Side-chain preferences of a minibinder modelled against a probable molybdenum cofactor guanylyltransferase

A cysteine in a loop near the C-terminus marked one end of the site examined on the target, a probable bacterial molybdenum cofactor guanylyltransferase. From there the site extended over a helix and proline-containing loops to an arginine-rich stretch near the N-terminus. All structures were computed, and every effect on binding is a prediction drawn from them rather than a measurement.

The target sequence was: MATNVGAVVLCGGESRRMGRPKAGLPFGPETLLARVVRLVSTVARPVVVVAAADQEVRDLPDSVRVVRDSRSGRGPLQGLADGLSALPPGVEFAYVTAADAPFLEPAWVELLVDRIGGHDLALPNCDGRRHPLAALYRVAPALAAIRGLLDQDQLRVGRLAESLRTRTIDADELRGVDPELRTLRNLNTPDDYVRALEDAGFTGCDGAQNGS

The starting minibinder, of 93 residues, was: SDTPDELGLTPGEKKEYNRDLAAFVRAMMMVFRRQLRSLGDRPMSPFVARMFRQSLGLLEDSFKVVKSEKLKRDIEALANEIRRLLKKYDDSQ

Backbone model:
């Protein structure tokens, strides 16, 4: 961690209803949330977790700050504002991820740090799909833009890229550090969750360690 | 705990919320059952015991928030199975 890079982990994902059950799901010896926090902590510090007001959040290091969203139901853009606001002064960049990304590759974050330059957002774009919840933000301008969008009742995270100086990072470049784009594997369905556990070796009791 | 009523959800939104919660709880339980089958009659290691203790906590939390009476019964049955295994482990230490 050679730069002033923090992280924001959003437990709500794209839907507030789906984020609560997933963050607490087991993923081997950890919860799904605890795993994502551990992975992102290898390349970003400090880490802020944004959770629902009554969401149980356990097994996190004391160094992780947990904030409760200030306006439940306004979606991931509000959660992002709450998370970025909680980062201490001096943190220039923040990697933003959802809690349901158990295969985050640390080199993904390092690439975004290397590529952002003078821009405000390093935004992965893979097969025509932008990934603002696997992206690096310059904190101050991002927070200002988010608050502007929220004041206009524009709640979609996708609108943020249009309001910022955005550097698009394409799939060929990302595959250079993450050939299978494992960072982009989110657990949207129960089948996704079961497959993720299988791929990581966590469906048995044979003492498997986190290999994936 | 924020329930669908406390969040101000419409009746349709409450139904979707509870359905999605139940689906993920069932997926979690399926994984725990696979882990129990994988263990079989073997004694638990400390790692496996810690894993099942975490599983038990999640089942207990899930019981409090799911609405389906059948799912509640299934949760309780699985939790009791895990409690029995953990007691056997604890008594052997």
């Amino acid at each position: 961690m050679a730069t002033n890079v923090g992280a924001v982990v959003l437990c709500g994902g794209e839907s507030r209803r789906m984020g609560r059950p997933k963050a607490g799901l087991p993923f081997g010896p950890e919860t799904l949330l605890a795993r994502v926090v551990r992975l992102v902590s290898t390349v970003a510090r400090p880490v802020v977790v944004v959770a629902a007001a009554d969401q149980e959040v356990r097994d996190l290091p004391d160094s992780v700050r947990v904030v409760r969203d200030s306006r439940s139901g306004r979606g991931p853009l509000q959660g992002l504002a709450d998370g970025l606001s909680a980062l201490p002064p001096g943190v220039e960049f923040a990697y933003v991820t959802a809690a349901d990304a158990p295969f985050l590759e640390p080199a993904w974050v390092e690439l975004l740090v290397d590529r952002i330059g003078g821009h405000d957002l390093a935004l992965p774009n893979c097969d025509g799909r932008r990934h603002p919840l696997a992206a690096l933000y310059r904190v101050a301008p991002a927070l200002a833009a988010i608050r502007g969008l929220l004041d206009q009742d524009q709640l979609r995270v996708g609108r943020l890229a249009e309001s910022l100086r955005t550097r698009t990072i394409d799939a060929d470049e990302l595959r250079g550090v993450d050939p299978e784009l494992r960072t982009l594997r989110n657990l949207n369905t129960p089948d996704d969750y079961v497959r993720a556990l299988e791929d990581a070796g966590f469906t048995g009791c044979d003492g498997a360690q986190n290999g994936s | 705990s924020d329930t669908p009523d406390e969040l101000g959800l419409t009746p349709g939104e409450k139904k979707e919320y509870n359905r999605d919660l139940a689906a993920f709880v069932r997926a979690m339980m399926m994984v725990f059952r696979r882990q129990l089958r994988s263990l079989g009659d073997r004694p638990m290691s400390p790692f496996v015991a810690r894993m099942f203790r975490q599983s038990l906590g999640l089942l207990e939390d899930s019981f409090k928030v799911v609405k389906s009476e059948k799912l509640k019964r299934d949760i309780e049955a699985l939790a009791n199975e895990i409690r029995r295994l953990l007691k056997k482990y604890d008594d052997s230490q």

The binder's first helix ran from target M18 past P190 and V194 to C205, while its second helix lay against target P26, P29 and C205. Each design was made from, and compared with, the best one so far, termed the reference.

The first design, L9D with F24M, was predicted to be a far better binder. In a binder loop, L9 had made no stable contact, whereas D9 formed a salt bridge with target R16. On the first helix, M24 kept the phenylalanine's packing against target M18, L25 and P190 but gave up K22 and T189. The binder shifted, bringing its M28 against target Y193 and its V31 against target V194 and T203. A flexible methionine may have let the helix settle better than a rigid ring did, although the pairing left the credit unassigned. This design became the reference.

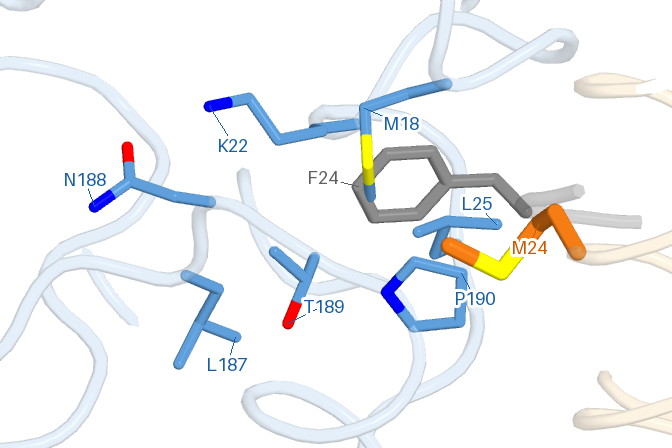
F24M is shown among target residues including M18, L25 and P190, with the old side chain in gray, the new one in orange and the target's residues in blue. In every panel, a dashed line is a polar contact in that particular model; only those that persist from model to model count as bonds in the text.

The next mutation was R34Y, and the computed outcome was a large decline in binding. On the first helix, R34 had formed a salt bridge with target E198 and a hydrogen bond with T203. Tyrosine merely rested against target T203 and G204, and as the binder moved, its V31 lost target V194 and T203. A bulky, uncharged ring seemed poorly suited to this place beside an acidic residue, and the mutation was dropped.

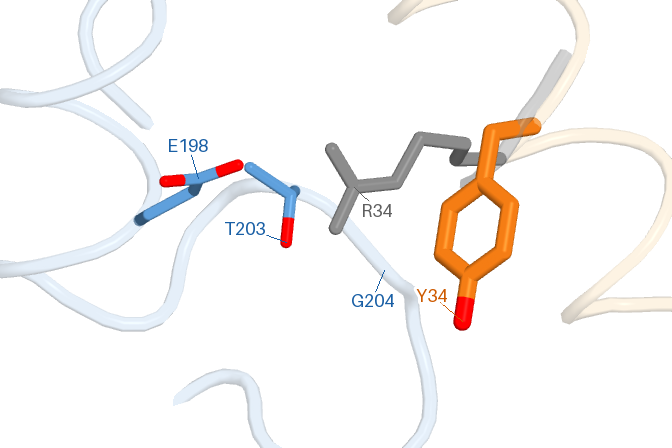
R34Y is shown with target E198, T203 and G204.

E16Q with L21V yielded a binder expected to hold the target about as firmly as the reference. Binder E16 had only grazed target R17, and binder L21 had lain against target G19. Neither replacement kept a stable contact, which suggested that these first-helix interactions contributed little. The reference was unchanged.

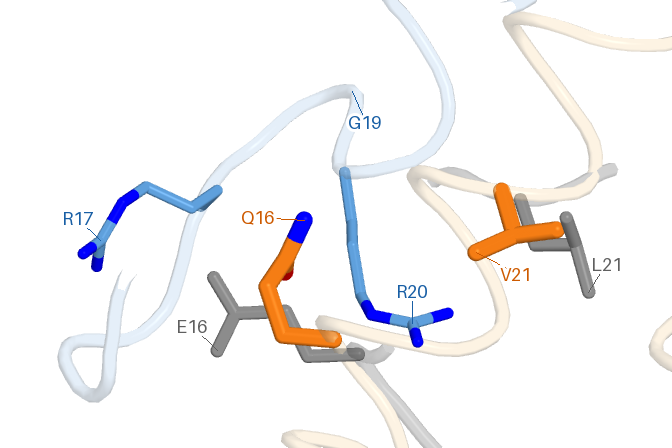
L21V and E16Q are shown with target R17, G19 and R20.

On the modelled evidence, E16Y with F52M was a large loss for binding. Y16 found no lasting partner, and on the second helix M52 only brushed target C205, against which phenylalanine had packed. The binder shifted, separating its M24 from target L25 and its M28 from target P26. Poorer cover of the cysteine was a plausible cause, but the tyrosine could not be excluded, and neither mutation was kept.

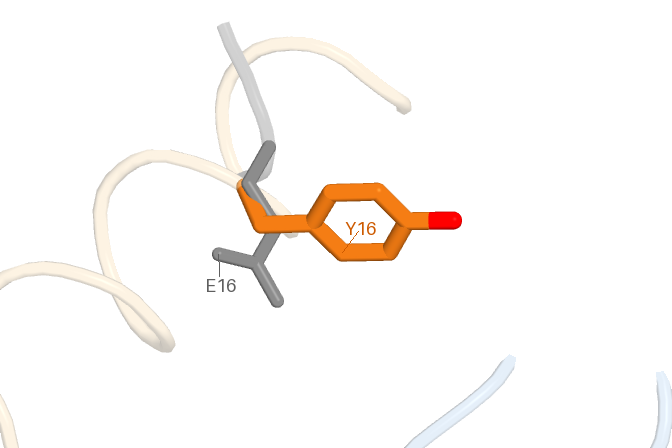
E16Y is shown with the old binder laid onto the new pose and no target residue near enough to draw.

According to the model, Q35Y was likely to diminish binding greatly. From the first helix, Q35 had donated a hydrogen bond to the backbone of target F202, and had met T203 through both packing and a backbone-to-backbone hydrogen bond. The mutant could not be placed reliably, so its contacts were unknown. Presumably a large ring could not stand in for a slender amide so close to the target's main chain. Glutamine was retained.

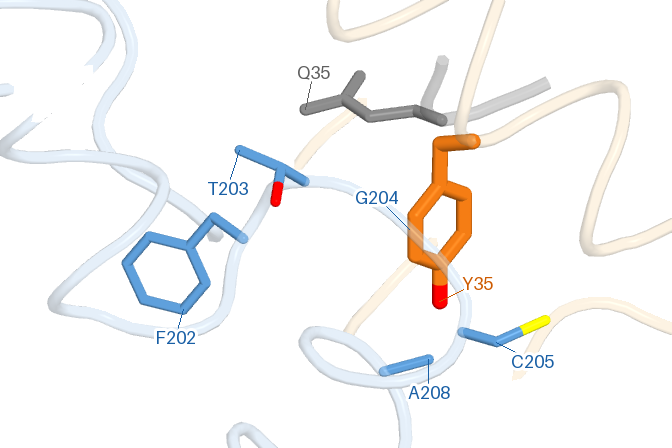
Q35Y is shown with target F202, T203, G204 and C205.

The design carrying Y17W was predicted to be a worse binder. Y17, on the first helix, had packed against target R16, whereas tryptophan made only glancing contact with target M18. The binder also moved, and its M24 lost target M18. The larger indole apparently could not take over the tyrosine's place along the arginine, and the reference stood.

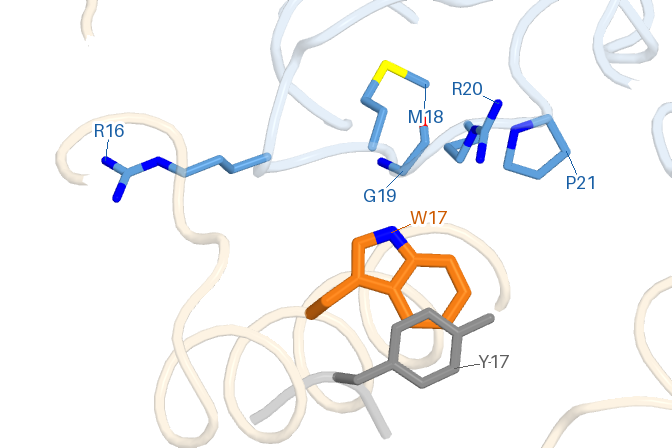
Y17W is shown with target R16, M18, G19, R20 and P21.

Q35V and M51H were then introduced together, and the computed result was a steep decline in binding. No dependable arrangement of the complex emerged. Valine lacked the amide with which Q35 could bond to the target backbone, while histidine placed a polar ring where M51, on the second helix, had lain against target G28 and C205. Either could have been responsible, though the outcome agreed with that of Q35Y. Both were discarded.

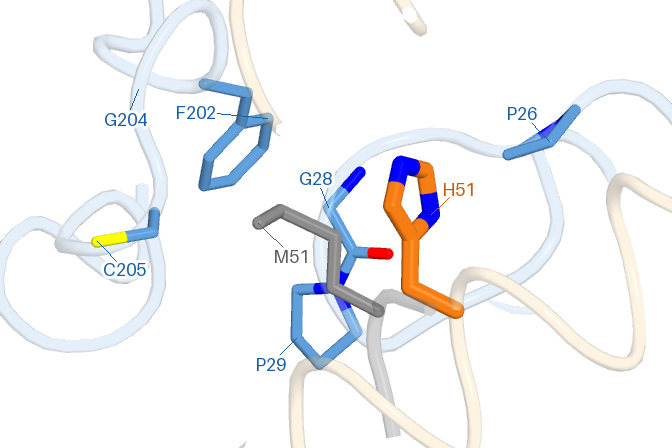
M51H is shown among target residues including P26, G28, P29 and C205.

D20I gave a binder expected to grip the target far less firmly than the reference. D20, on the first helix, had rested against target R17, and with isoleucine the binder's position became uncertain. An acidic side chain may have suited this arginine-rich stretch better than a branched hydrophobic one, but the packing alone did not explain so large an effect. Aspartate stayed.

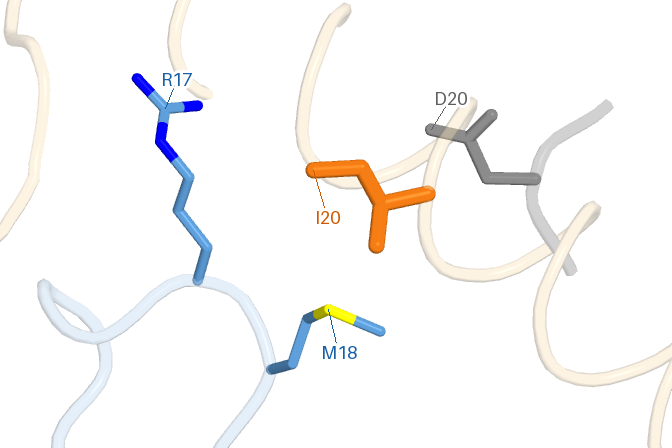
D20I is shown with target R17 and M18.

Judged by the prediction, D9N was of no consequence for binding. The binder's loop residue exchanged its salt bridge with target R16 for packing against M18. The charge therefore appeared dispensable, and the gain in the first design more probably came from F24M or from replacing leucine with a small polar residue. The reference kept D9.

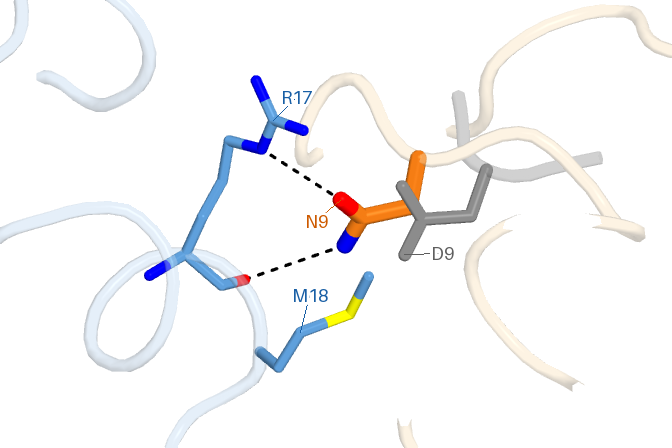
D9N is shown with target R17 and M18, the old binder being laid onto the new pose.

The model indicated that A27E with F52Y would weaken binding severely. On the first helix, A27 had sat just within reach of target P190 and V194, while binder F52 had packed against target C205. The new complex was too uncertain for its contacts to be read. Both mutations added bulk and polarity against largely nonpolar surfaces, so either might have been at fault, and neither was carried forward.

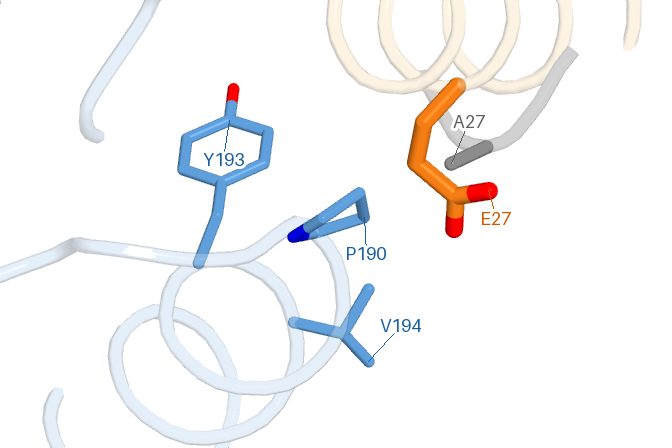
A27E is shown with target P190, Y193 and V194.

The design bearing M28A was predicted to be a far better binder. Midway along the first helix, M28 had packed against target P26 and Y193, whereas alanine only skimmed L25 and Y193. Elsewhere, binder Y17, D20 and A27 gained contact with target R17, M18 and P190, respectively, although binder M24 lost M18. The methionine may have crowded the interface, so that a small residue with a strong helical preference let its neighbours fit more closely. This design became the reference.

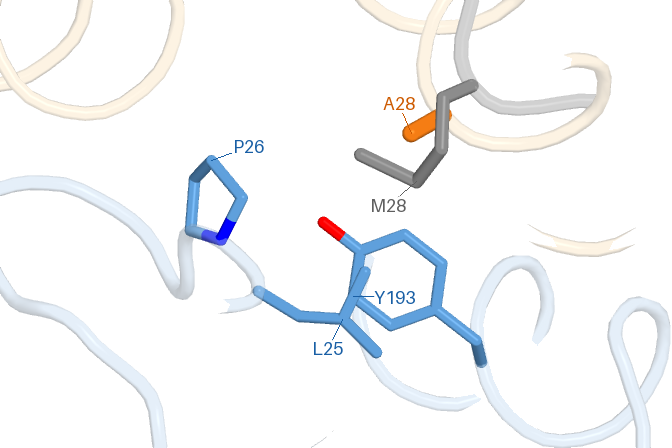
M28A is shown with target L25, P26 and Y193.

D5A and L58F were applied next, and computed binding was essentially unchanged. In the binder's N-terminal loop, A5 lightly touched target G73 and R74, where aspartate had had no steady partner. On the second helix, F58 kept the leucine's contacts with target L25 and P26 and added P21. Binder E16 gained a salt bridge to target R17, while binder K64 lost its bridge to target E56. These changes may have been minor or may have cancelled out, and neither mutation was adopted.

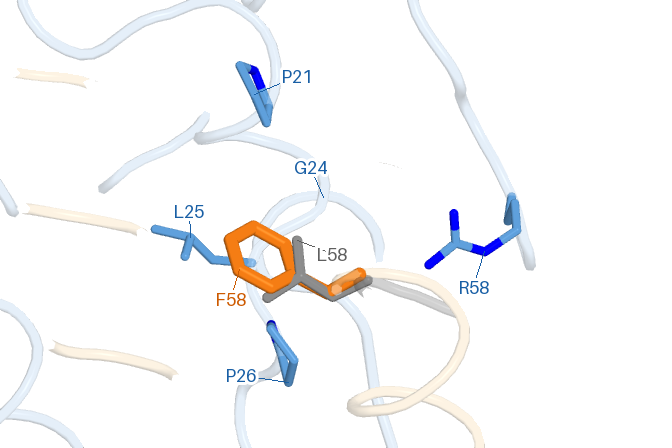
Binder mutation L58F is shown with target P21, G24, L25, P26 and R58.

R34K produced a binder expected to hold on about as firmly as the reference. Lysine still packed against target T203 but lost the salt bridge to E198. That bridge was thus unlikely to account by itself for the cost of R34Y; a flexible, positively charged side chain seemed sufficient. Arginine remained in place.

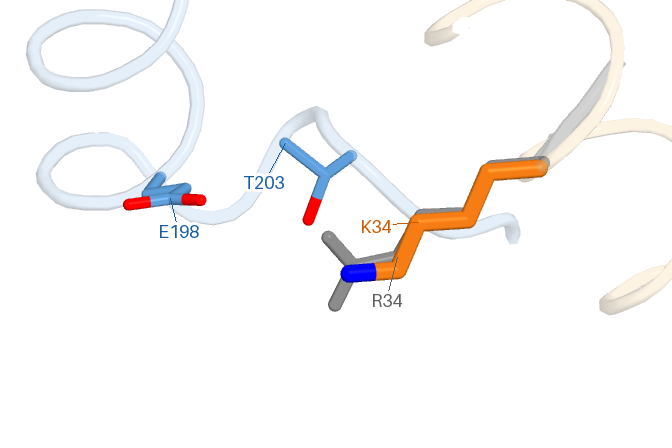
R34K is shown with target E198 and T203.

In the modelled comparison, S38L with M51Y amounted to a large loss for binding. On the first helix, S38 had packed against target G204 and hydrogen-bonded to the backbone of C205. Leucine, larger and lacking a hydroxyl, hardly engaged that loop. Binder residue 51 moved from target G28 to P26, and the whole binder shifted, gaining contacts near its N-terminus while its V31 lost target V194. The missing hydrogen bond or the bulk of either replacement could have displaced it, and both mutations were rejected.

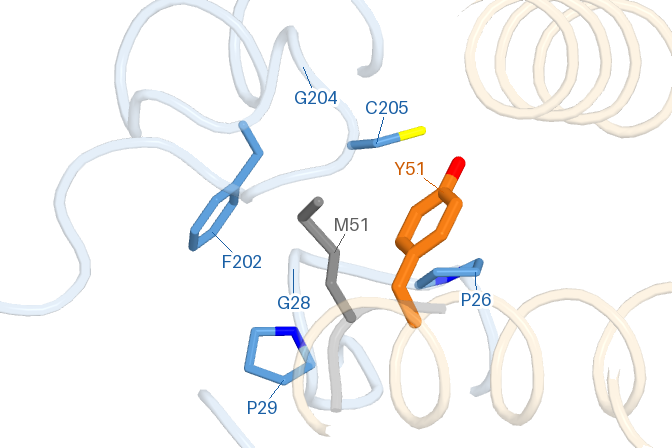
M51Y is shown among target residues including P26, G28, P29 and C205.

By the model's account, L58F alone probably had no effect on binding. Phenylalanine preserved the packing against target L25 and P26 and added G24. Binder K64 again lost its salt bridge with target E56, but binder D61 also escaped the like charge of that glutamate. The position appeared to accept either hydrophobic side chain, and leucine was kept.

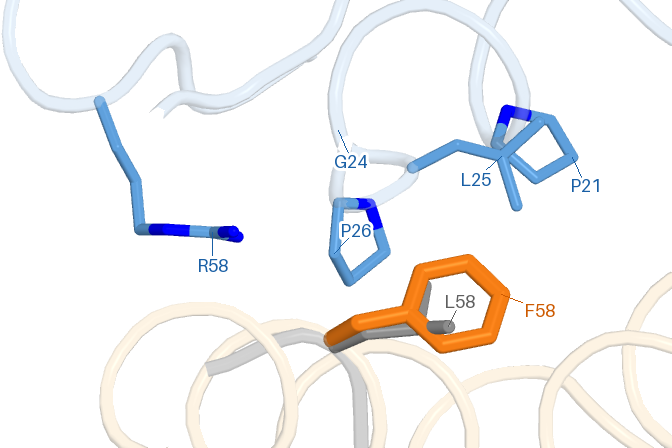
The single binder mutation L58F is shown with target P21, G24, L25, P26 and R58.

The best design overall carried L9D, F24M and M28A. Its interface was modelled with confidence, and it was predicted to bind far better than the starting binder.

Its sequence was: SDTPDELGDTPGEKKEYNRDLAAMVRAAMMVFRRQLRSLGDRPMSPFVARMFRQSLGLLEDSFKVVKSEKLKRDIEALANEIRRLLKKYDDSQ

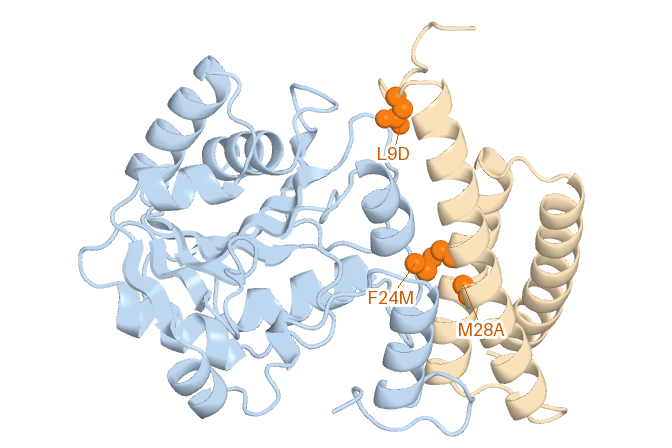
The whole final complex is shown with the target in pale blue, the binder in pale orange and the side chains that differ from the start as orange spheres.

Taken together, the predictions favoured a first helix with a nonpolar face of modest bulk. Binder M24 lay against target L25, T189, P190 and Y193, binder V31 met target V194 and L197, and alanines occupied positions 27 and 28, the latter providing the clearest evidence that a smaller residue could help. Along the target's C-terminal loop, the favoured binder residues were polar: Q35 and S38 for hydrogen bonds to the backbone, and arginine or lysine at 34. At the arginine-rich end of the site, binder Y17 and D20 were preferred to the alternatives tried, while position 9 accepted aspartate or asparagine. The second helix supplied hydrophobic cover, with M51 on target G28, F52 on target C205, and leucine or phenylalanine at 58 over target L25 and P26.

The predictions argued against tyrosine at binder positions 34 and 35, tryptophan at 17 and isoleucine at 20. They also counselled caution in replacing binder A27, S38, M51 or F52, although those residues were changed only in paired mutations and their individual contributions remained unresolved.